# Improving a Nanobody Step by Step Against a DUF4442 Protein

The target is a DUF4442 domain-containing protein from Cellvibrionaceae, and the binder is a nanobody, a single-domain antibody fragment. Residues are counted sequentially along each chain shown, not by an antibody numbering scheme.

Target sequence: MSQFLSMFQQMGSKEFSQGIGALAPYFSTIDPEVSDYRPSYCEMNLRNQVKVQNHLGSIHAIAICNAAELVAGLATDASIPANARWIAQAMNVQYLAKAKTDLKVVCDAAHINFSLPGEVTVPVAAYDFAGTKCFNAEITMNIKHAG

Starting nanobody sequence: QVQLVESGGGLVQAGGSLRLSCAASGRTSRIFAIGWFRQAPGKEREIVGAIRWKGSETYYADSVRGRVTISRDYAQNTVYLQMNSLKPEDTAVYYCAAREETEDERGPDGDGFDYWGQGTQVTVSS

Every structure here is predicted, and each verdict on binding comes from judging the interfaces in those predictions, not from an experiment.

In its modelled pose, the starting nanobody sits on two stretches of target loop, K98 to D102 and F129 to K133, with Y127 on a neighboring strand. In CDR1, binder F32 rests against target A130. In CDR2, A50, R52, E57 and Y59 gather around target F129, and the R52 side chain also hydrogen-bonds to F129's backbone. Y59 reaches on to target T101 and D102. In CDR3, the R99 side chain hydrogen-bonds to the backbone of target A130, E105 forms a salt bridge with target K133 and a hydrogen bond with Y127, and F113 lies against A130. The backbone of binder D111 hydrogen-bonds to target K100.

Each round below tries mutations on the best design so far. Before reading on, try to guess each result from the old contacts.

## Round 1: T58Y and R99K

T58, in CDR2, only grazes target F129. R99, at the start of CDR3, contacts target A130 and hydrogen-bonds to its backbone. The mutations give T58 a large aromatic ring and swap R99 for the other long, positively charged residue.

Predicted affinity for the T58Y, R99K variant goes down, by a wide margin, so the starting design remains the best so far. The model finds no settled pose for either new residue. Lysine keeps the charge but has fewer hydrogen-bonding groups than arginine, which may matter here, though T58Y could equally be to blame.

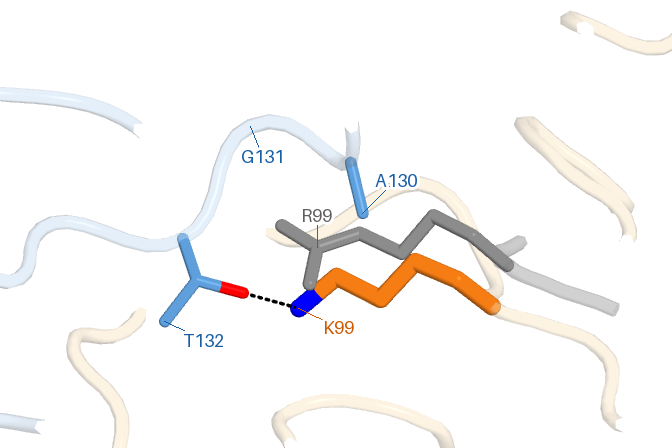
Close-up of R99K, with the old side chain gray, the new one orange and target residues A130, G131 and T132 blue. The close-ups each come from a single predicted structure, whose polar contacts are dashed; the description keeps to bonds found in a majority of the models.

## Round 2: T58W and R99Q

The same two positions change again. T58 becomes a still larger aromatic, and R99 becomes glutamine, which is polar but uncharged and shorter.

The sequence containing T58W and R99Q is predicted to bind the target far more loosely, and the best design so far is unchanged. Again no reliable placement emerges. Glutamine probably cannot span the same distance as arginine, but the paired mutations leave the cause open.

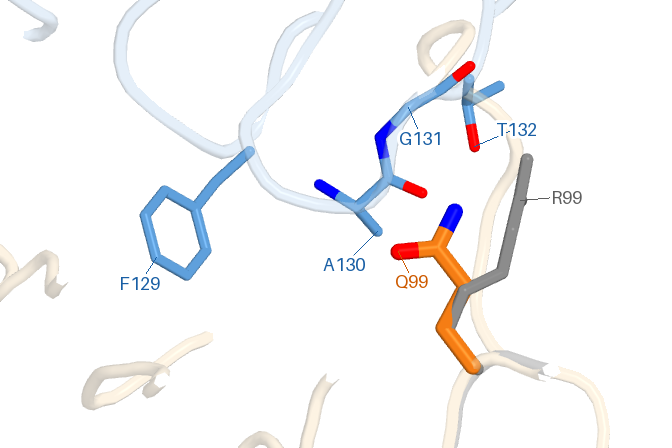
Close-up of R99Q laid onto the earlier design's pose, near target F129, A130, G131 and T132.

## Round 3: G55S and Y59W

G55, in CDR2, has no lasting contact with the target. Y59, also in CDR2, lies against target T101, D102 and F129. One mutation adds a small polar side chain, and the other exchanges one aromatic for a larger one.

Following G55S and Y59W, this binder is expected to bind the target more tightly. Both mutations are carried forward in a new best design so far. W59 keeps all three of Y59's contacts and adds a hydrogen bond to target D102, while S55 still touches nothing steadily. Elsewhere, binder A33 now meets target A130 and I47 meets K100. The larger aromatic surface plus a polar link to D102 is the likelier source of the gain, though G55S was never tested alone.

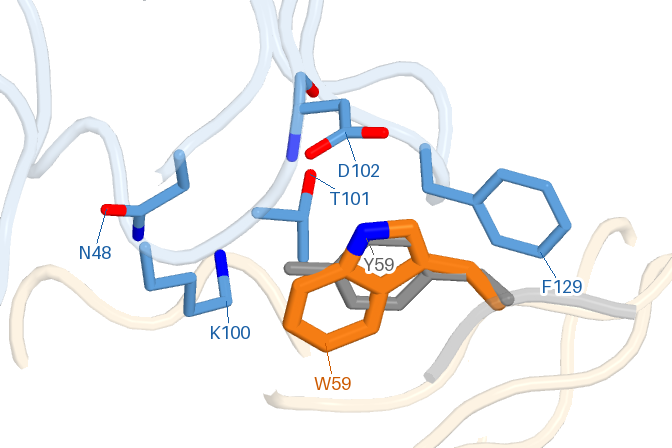
Close-up of Y59W beside target N48, K100, T101, D102 and F129.

## Round 4: E57D and R99E

E57, in CDR2, lies against target F129. R99 still holds the backbone of target A130 and now also hydrogen-bonds to T132. The first mutation shortens an acid by one carbon; the second turns a positive charge negative.

Predicted affinity for the E57D, R99E variant goes down sharply, so the round 3 design stays in place. Neither new residue settles in the model. Glutamate is shorter than arginine and opposite in charge, so it is unlikely to replace those hydrogen bonds, but E57D may contribute too.

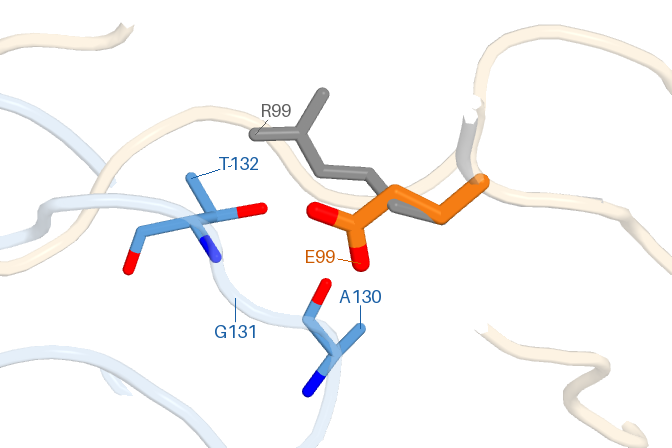
Close-up of R99E laid onto the earlier design's pose, near target A130, G131 and T132.

## Round 5: A33D and T58I

A33, in CDR1, sits against target A130, and T58 still only brushes F129. Here A33 gains a negative charge, while T58 becomes a greasy, branched residue.

The sequence containing A33D and T58I is predicted to bind the target much more loosely, and it is dropped. The model offers no dependable pose. A charged group is a poor partner for the small, nonpolar side chain of A130, which may explain part of the loss.

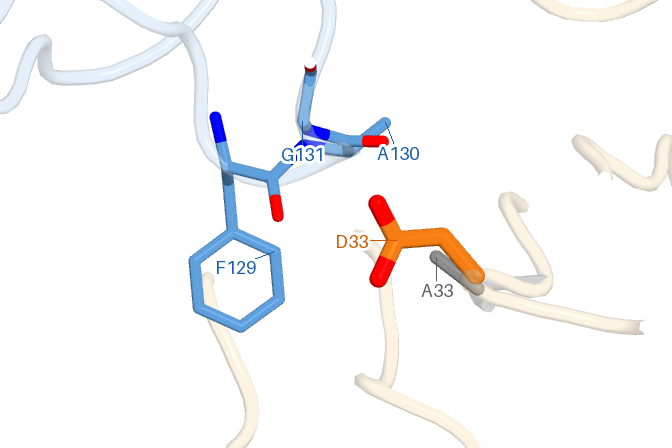
Close-up of A33D laid onto the earlier design's pose, near target F129, A130 and G131.

## Round 6: A50P and R52F

Both residues are in CDR2 and both meet target F129. A50 does so with a small side chain, while R52 adds a hydrogen bond to F129's backbone. The mutations bring in a rigid proline and an aromatic ring.

Following A50P and R52F, this binder is expected to bind the target far less tightly, leaving the round 3 design as the best so far. No trustworthy pose is found for either. Phenylalanine could still meet F129 through its ring, but its side chain cannot form the hydrogen bond that R52 made. Proline may also disturb the loop.

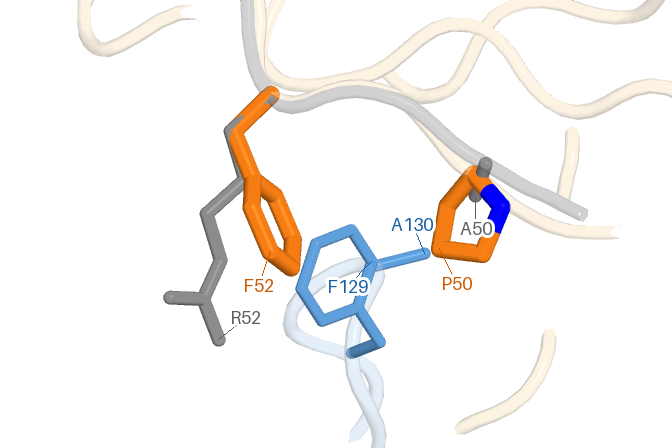
Close-up of A50P and R52F laid onto the earlier design's pose, near target F129 and A130.

## Round 7: R99S and F113N

R99 holds target A130 and T132 as before. F113, late in CDR3, lies against target K100 and A130. Both become small polar residues.

Predicted affinity for the R99S, F113N variant goes down heavily, so neither mutation is kept. The new side chains have no settled position. Serine is far shorter than arginine, and asparagine lacks F113's aromatic surface; either loss could be enough.

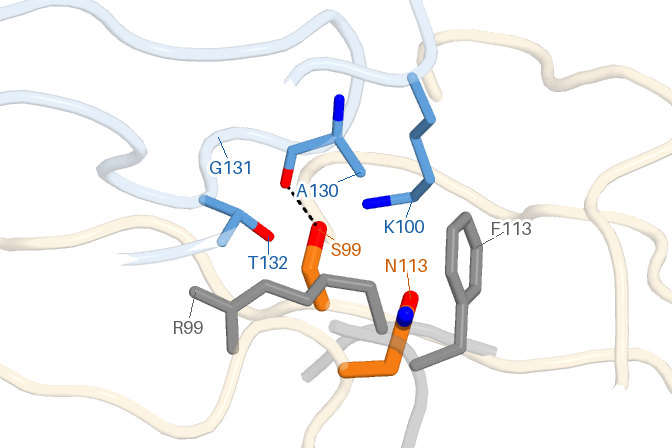
Close-up of R99S and F113N beside target K100, A130, G131 and T132.

## Round 8: F32G and I51P

F32, in CDR1, covers target A130 and G131. I51, in CDR2, makes only slight contact with F129. One mutation removes a side chain entirely, and the other places a proline in CDR2.

The sequence containing F32G and I51P is predicted to bind the target far more loosely, and the best design so far stands. No clear pose results. Glycine has no side chain with which to cover A130, though the proline may be just as harmful.

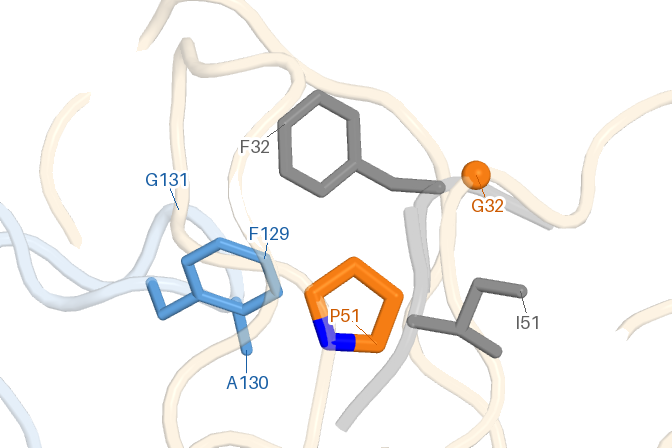
Close-up of F32G and I51P laid onto the earlier design's pose, near target F129, A130 and G131.

## Round 9: W59A and G110H

W59, gained in round 3, contacts target T101, D102 and F129 and hydrogen-bonds to D102. G110, in CDR3, skims target A97 and K98. The tryptophan is cut back to a methyl group, while the glycine gains a bulky ring.

Following W59A and G110H, this binder is expected to bind the target far less tightly, so W59 and G110 both stay. The model cannot place the new residues with confidence. Alanine loses both the aromatic surface and the hydrogen bond, a plausible cause, with G110H as a possible accomplice.

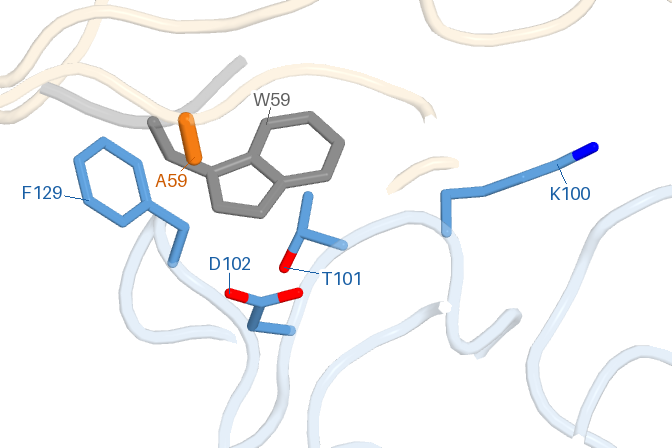
Close-up of W59A beside target K100, T101, D102 and F129.

## Round 10: R106H and D111E

R106, in CDR3, lightly touches target L96 and A97. D111 lies along target K100 and hydrogen-bonds to it through its own backbone. The mutations replace R106 with a smaller ring and lengthen D111 by one carbon.

Predicted affinity for the R106H, D111E variant stays about the same, and the round 3 design is retained. H106 rests against target L96, and E111 keeps the backbone hydrogen bond to K100. Since that bond does not use the side chain, it makes sense that a similar acid preserves it.

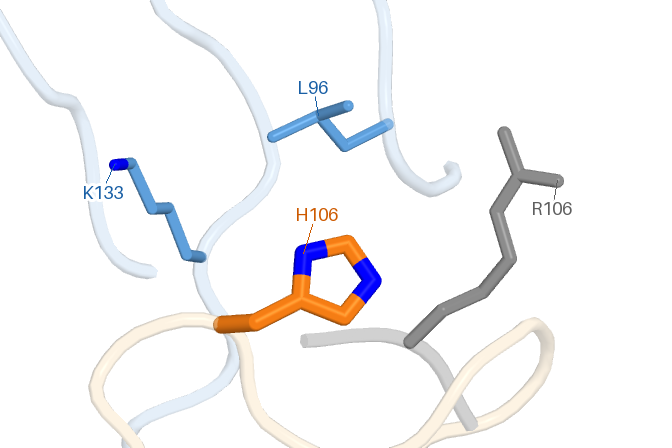
Close-up of R106H near target L96 and K133, with the old binder laid onto the new pose.

## Round 11: R99L and F113W

R99 and F113 are tested together again, with their contacts to target A130, T132 and K100 unchanged. R99 becomes a nonpolar residue, and F113 a larger aromatic.

The sequence containing R99L and F113W is predicted to bind the target far more loosely, and it is set aside. No firm pose appears. Leucine's side chain cannot hydrogen-bond, so R99's links to A130 and T132 would be lost. Whether W113 also fits badly cannot be separated out.

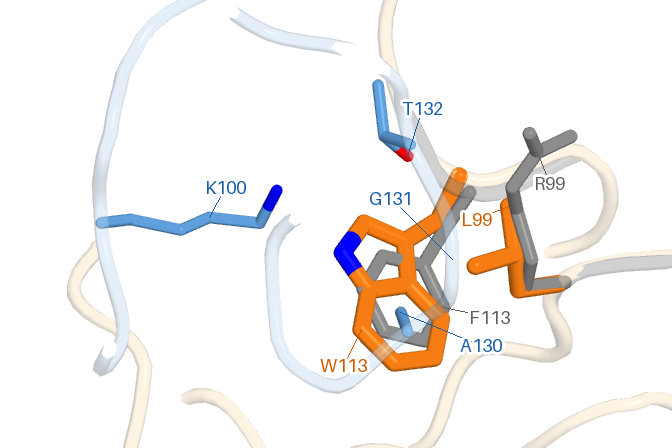
Close-up of R99L and F113W laid onto the earlier design's pose, near target K100, A130, G131 and T132.

## Round 12: F32Y and R52G

F32 covers target A130 and G131, while R52 contacts F129 and hydrogen-bonds to its backbone. The first mutation only adds a hydroxyl group to the ring; the second strips away a whole side chain.

Following F32Y and R52G, this binder is expected to bind the target much less tightly, and the best design so far does not change. Neither residue finds a secure place. Glycine cannot supply R52's side-chain contacts, the larger chemical change of the two, but F32Y is not cleared.

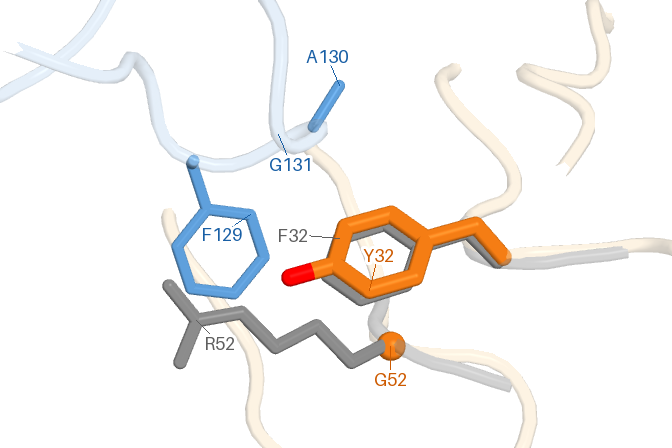
Close-up of F32Y and R52G laid onto the earlier design's pose, near target F129, A130 and G131.

## Round 13: E105G and G110D

In the current model, E105 makes only faint contact with target L96 and K133, without the salt bridge seen at the start. G110 skims A97 and K98. One mutation removes an acid from CDR3 and the other adds one nearby.

Predicted affinity for the E105G, G110D variant goes up, and both mutations are carried forward. D110 meets target A97 and pairs backbone to backbone with K98. Binder E103 and R106 form similar backbone pairings with K133 and L96. R99 gives up its hydrogen bond to A130's backbone but now rests against T132. An acid near the positive charge of K98 is reasonable chemistry, though the two mutations share the credit.

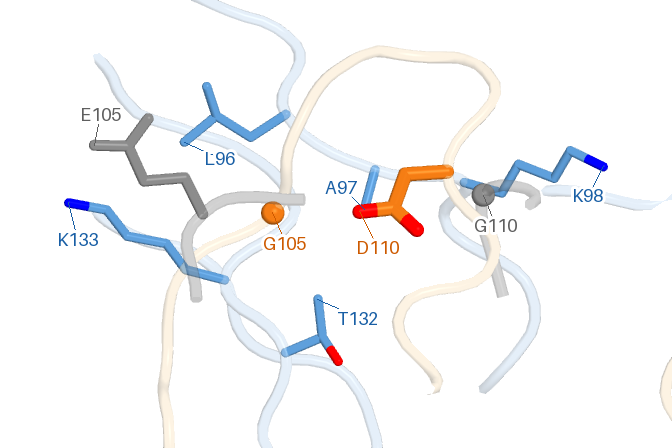
Close-up of E105G and G110D beside target L96, A97, K98, T132 and K133.

## Round 14: R106E and P108G

R106 pairs with target L96 through its backbone, and P108 lightly brushes target residues Y95 to K98. R106 switches from positive to negative, and the stiff proline becomes a flexible glycine.

The sequence containing R106E and P108G is predicted to bind the target more tightly, so it becomes the best design so far. Neither new residue touches the target steadily, and several contacts disappear, including the backbone pairings of E103 and G107 and D110's contact with A97. In exchange, the unmutated D104 forms a salt bridge with target K133 and a hydrogen bond with Y127. A more flexible loop may allow this, but the contacts do not prove it.

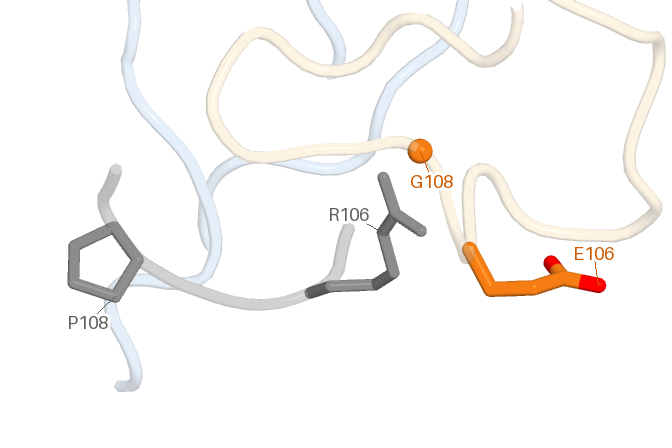
Close-up of R106E and P108G, with the old binder laid onto the new pose and no target residue close enough to be drawn.

## Round 15: R52I and G105D

R52 still holds target F129 by contact and by a hydrogen bond to its backbone. G105 now pairs backbone to backbone with target K133. The mutations make R52 nonpolar and return an acid to position 105.

Following R52I and G105D, this binder is expected to bind the target far less tightly, so the round 14 design stays ahead. The model gives neither residue a stable place. Isoleucine cannot replace R52's side-chain hydrogen bond, a likely cost, while the effect of G105D alone remains unknown.

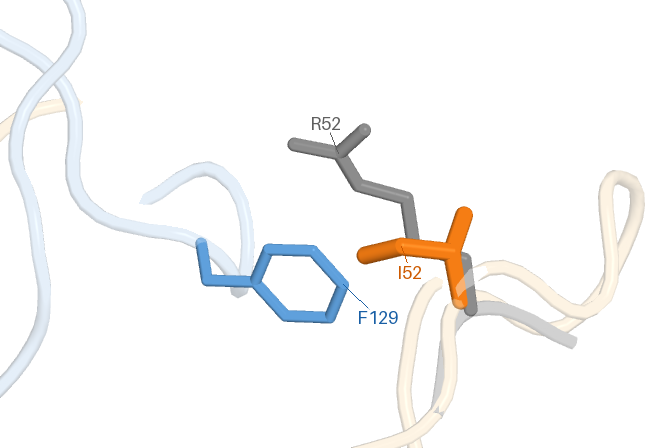
Close-up of R52I laid onto the earlier design's pose, near target F129.

## The final design

The best design overall is the one from round 14, carrying G55S, Y59W, E105G, R106E, P108G and G110D. It is predicted to bind far better than the starting nanobody, in a pose modelled with moderate confidence.

Final nanobody sequence: QVQLVESGGGLVQAGGSLRLSCAASGRTSRIFAIGWFRQAPGKEREIVGAIRWKSSETWYADSVRGRVTISRDYAQNTVYLQMNSLKPEDTAVYYCAAREETEDGEGGDDDGFDYWGQGTQVTVSS

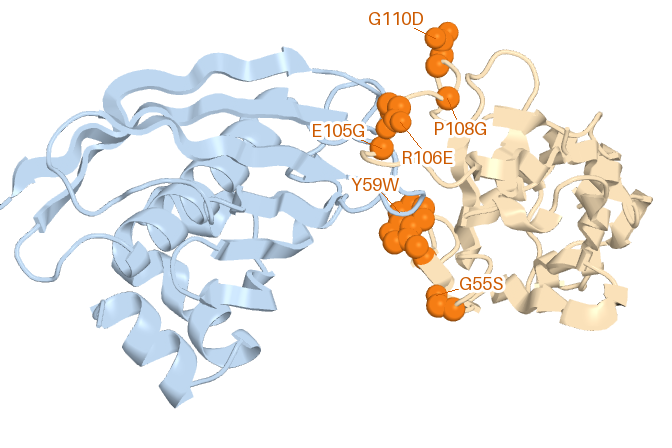
The whole final complex, with the target pale blue, the binder pale orange and the side chains that differ from the start shown as orange spheres.

## What this target wants from a binder

The predictions favor a broad aromatic at position 59, facing target T101, D102 and F129. Tryptophan does better than tyrosine there, and alanine appears in a design that fares far worse. They also favor arginine at 52 and 99, where a long side chain can hydrogen-bond along the F129 to T132 loop. Every replacement tried at either position comes with a large predicted loss, and at 99 even lysine does not rescue it, although each was paired with another mutation.

Around target A130, the predictions favor keeping F32, A33 and F113: aromatic or small nonpolar side chains against a small nonpolar patch. Near target K133 and Y127, an acid suits the site, and in the final model D104 fills that role while G105 contributes only its backbone. Position 106 appears tolerant, since it accepts histidine without clear change and glutamate within an improved design.

The changes to avoid are charge at 33, proline at 50 or 51, and bulky replacements at T58, with the caution that none of these was tested alone. The broader lesson is to protect the side chains that already hold the target, and to look for gains by enlarging a well-placed aromatic or adjusting the loop around it.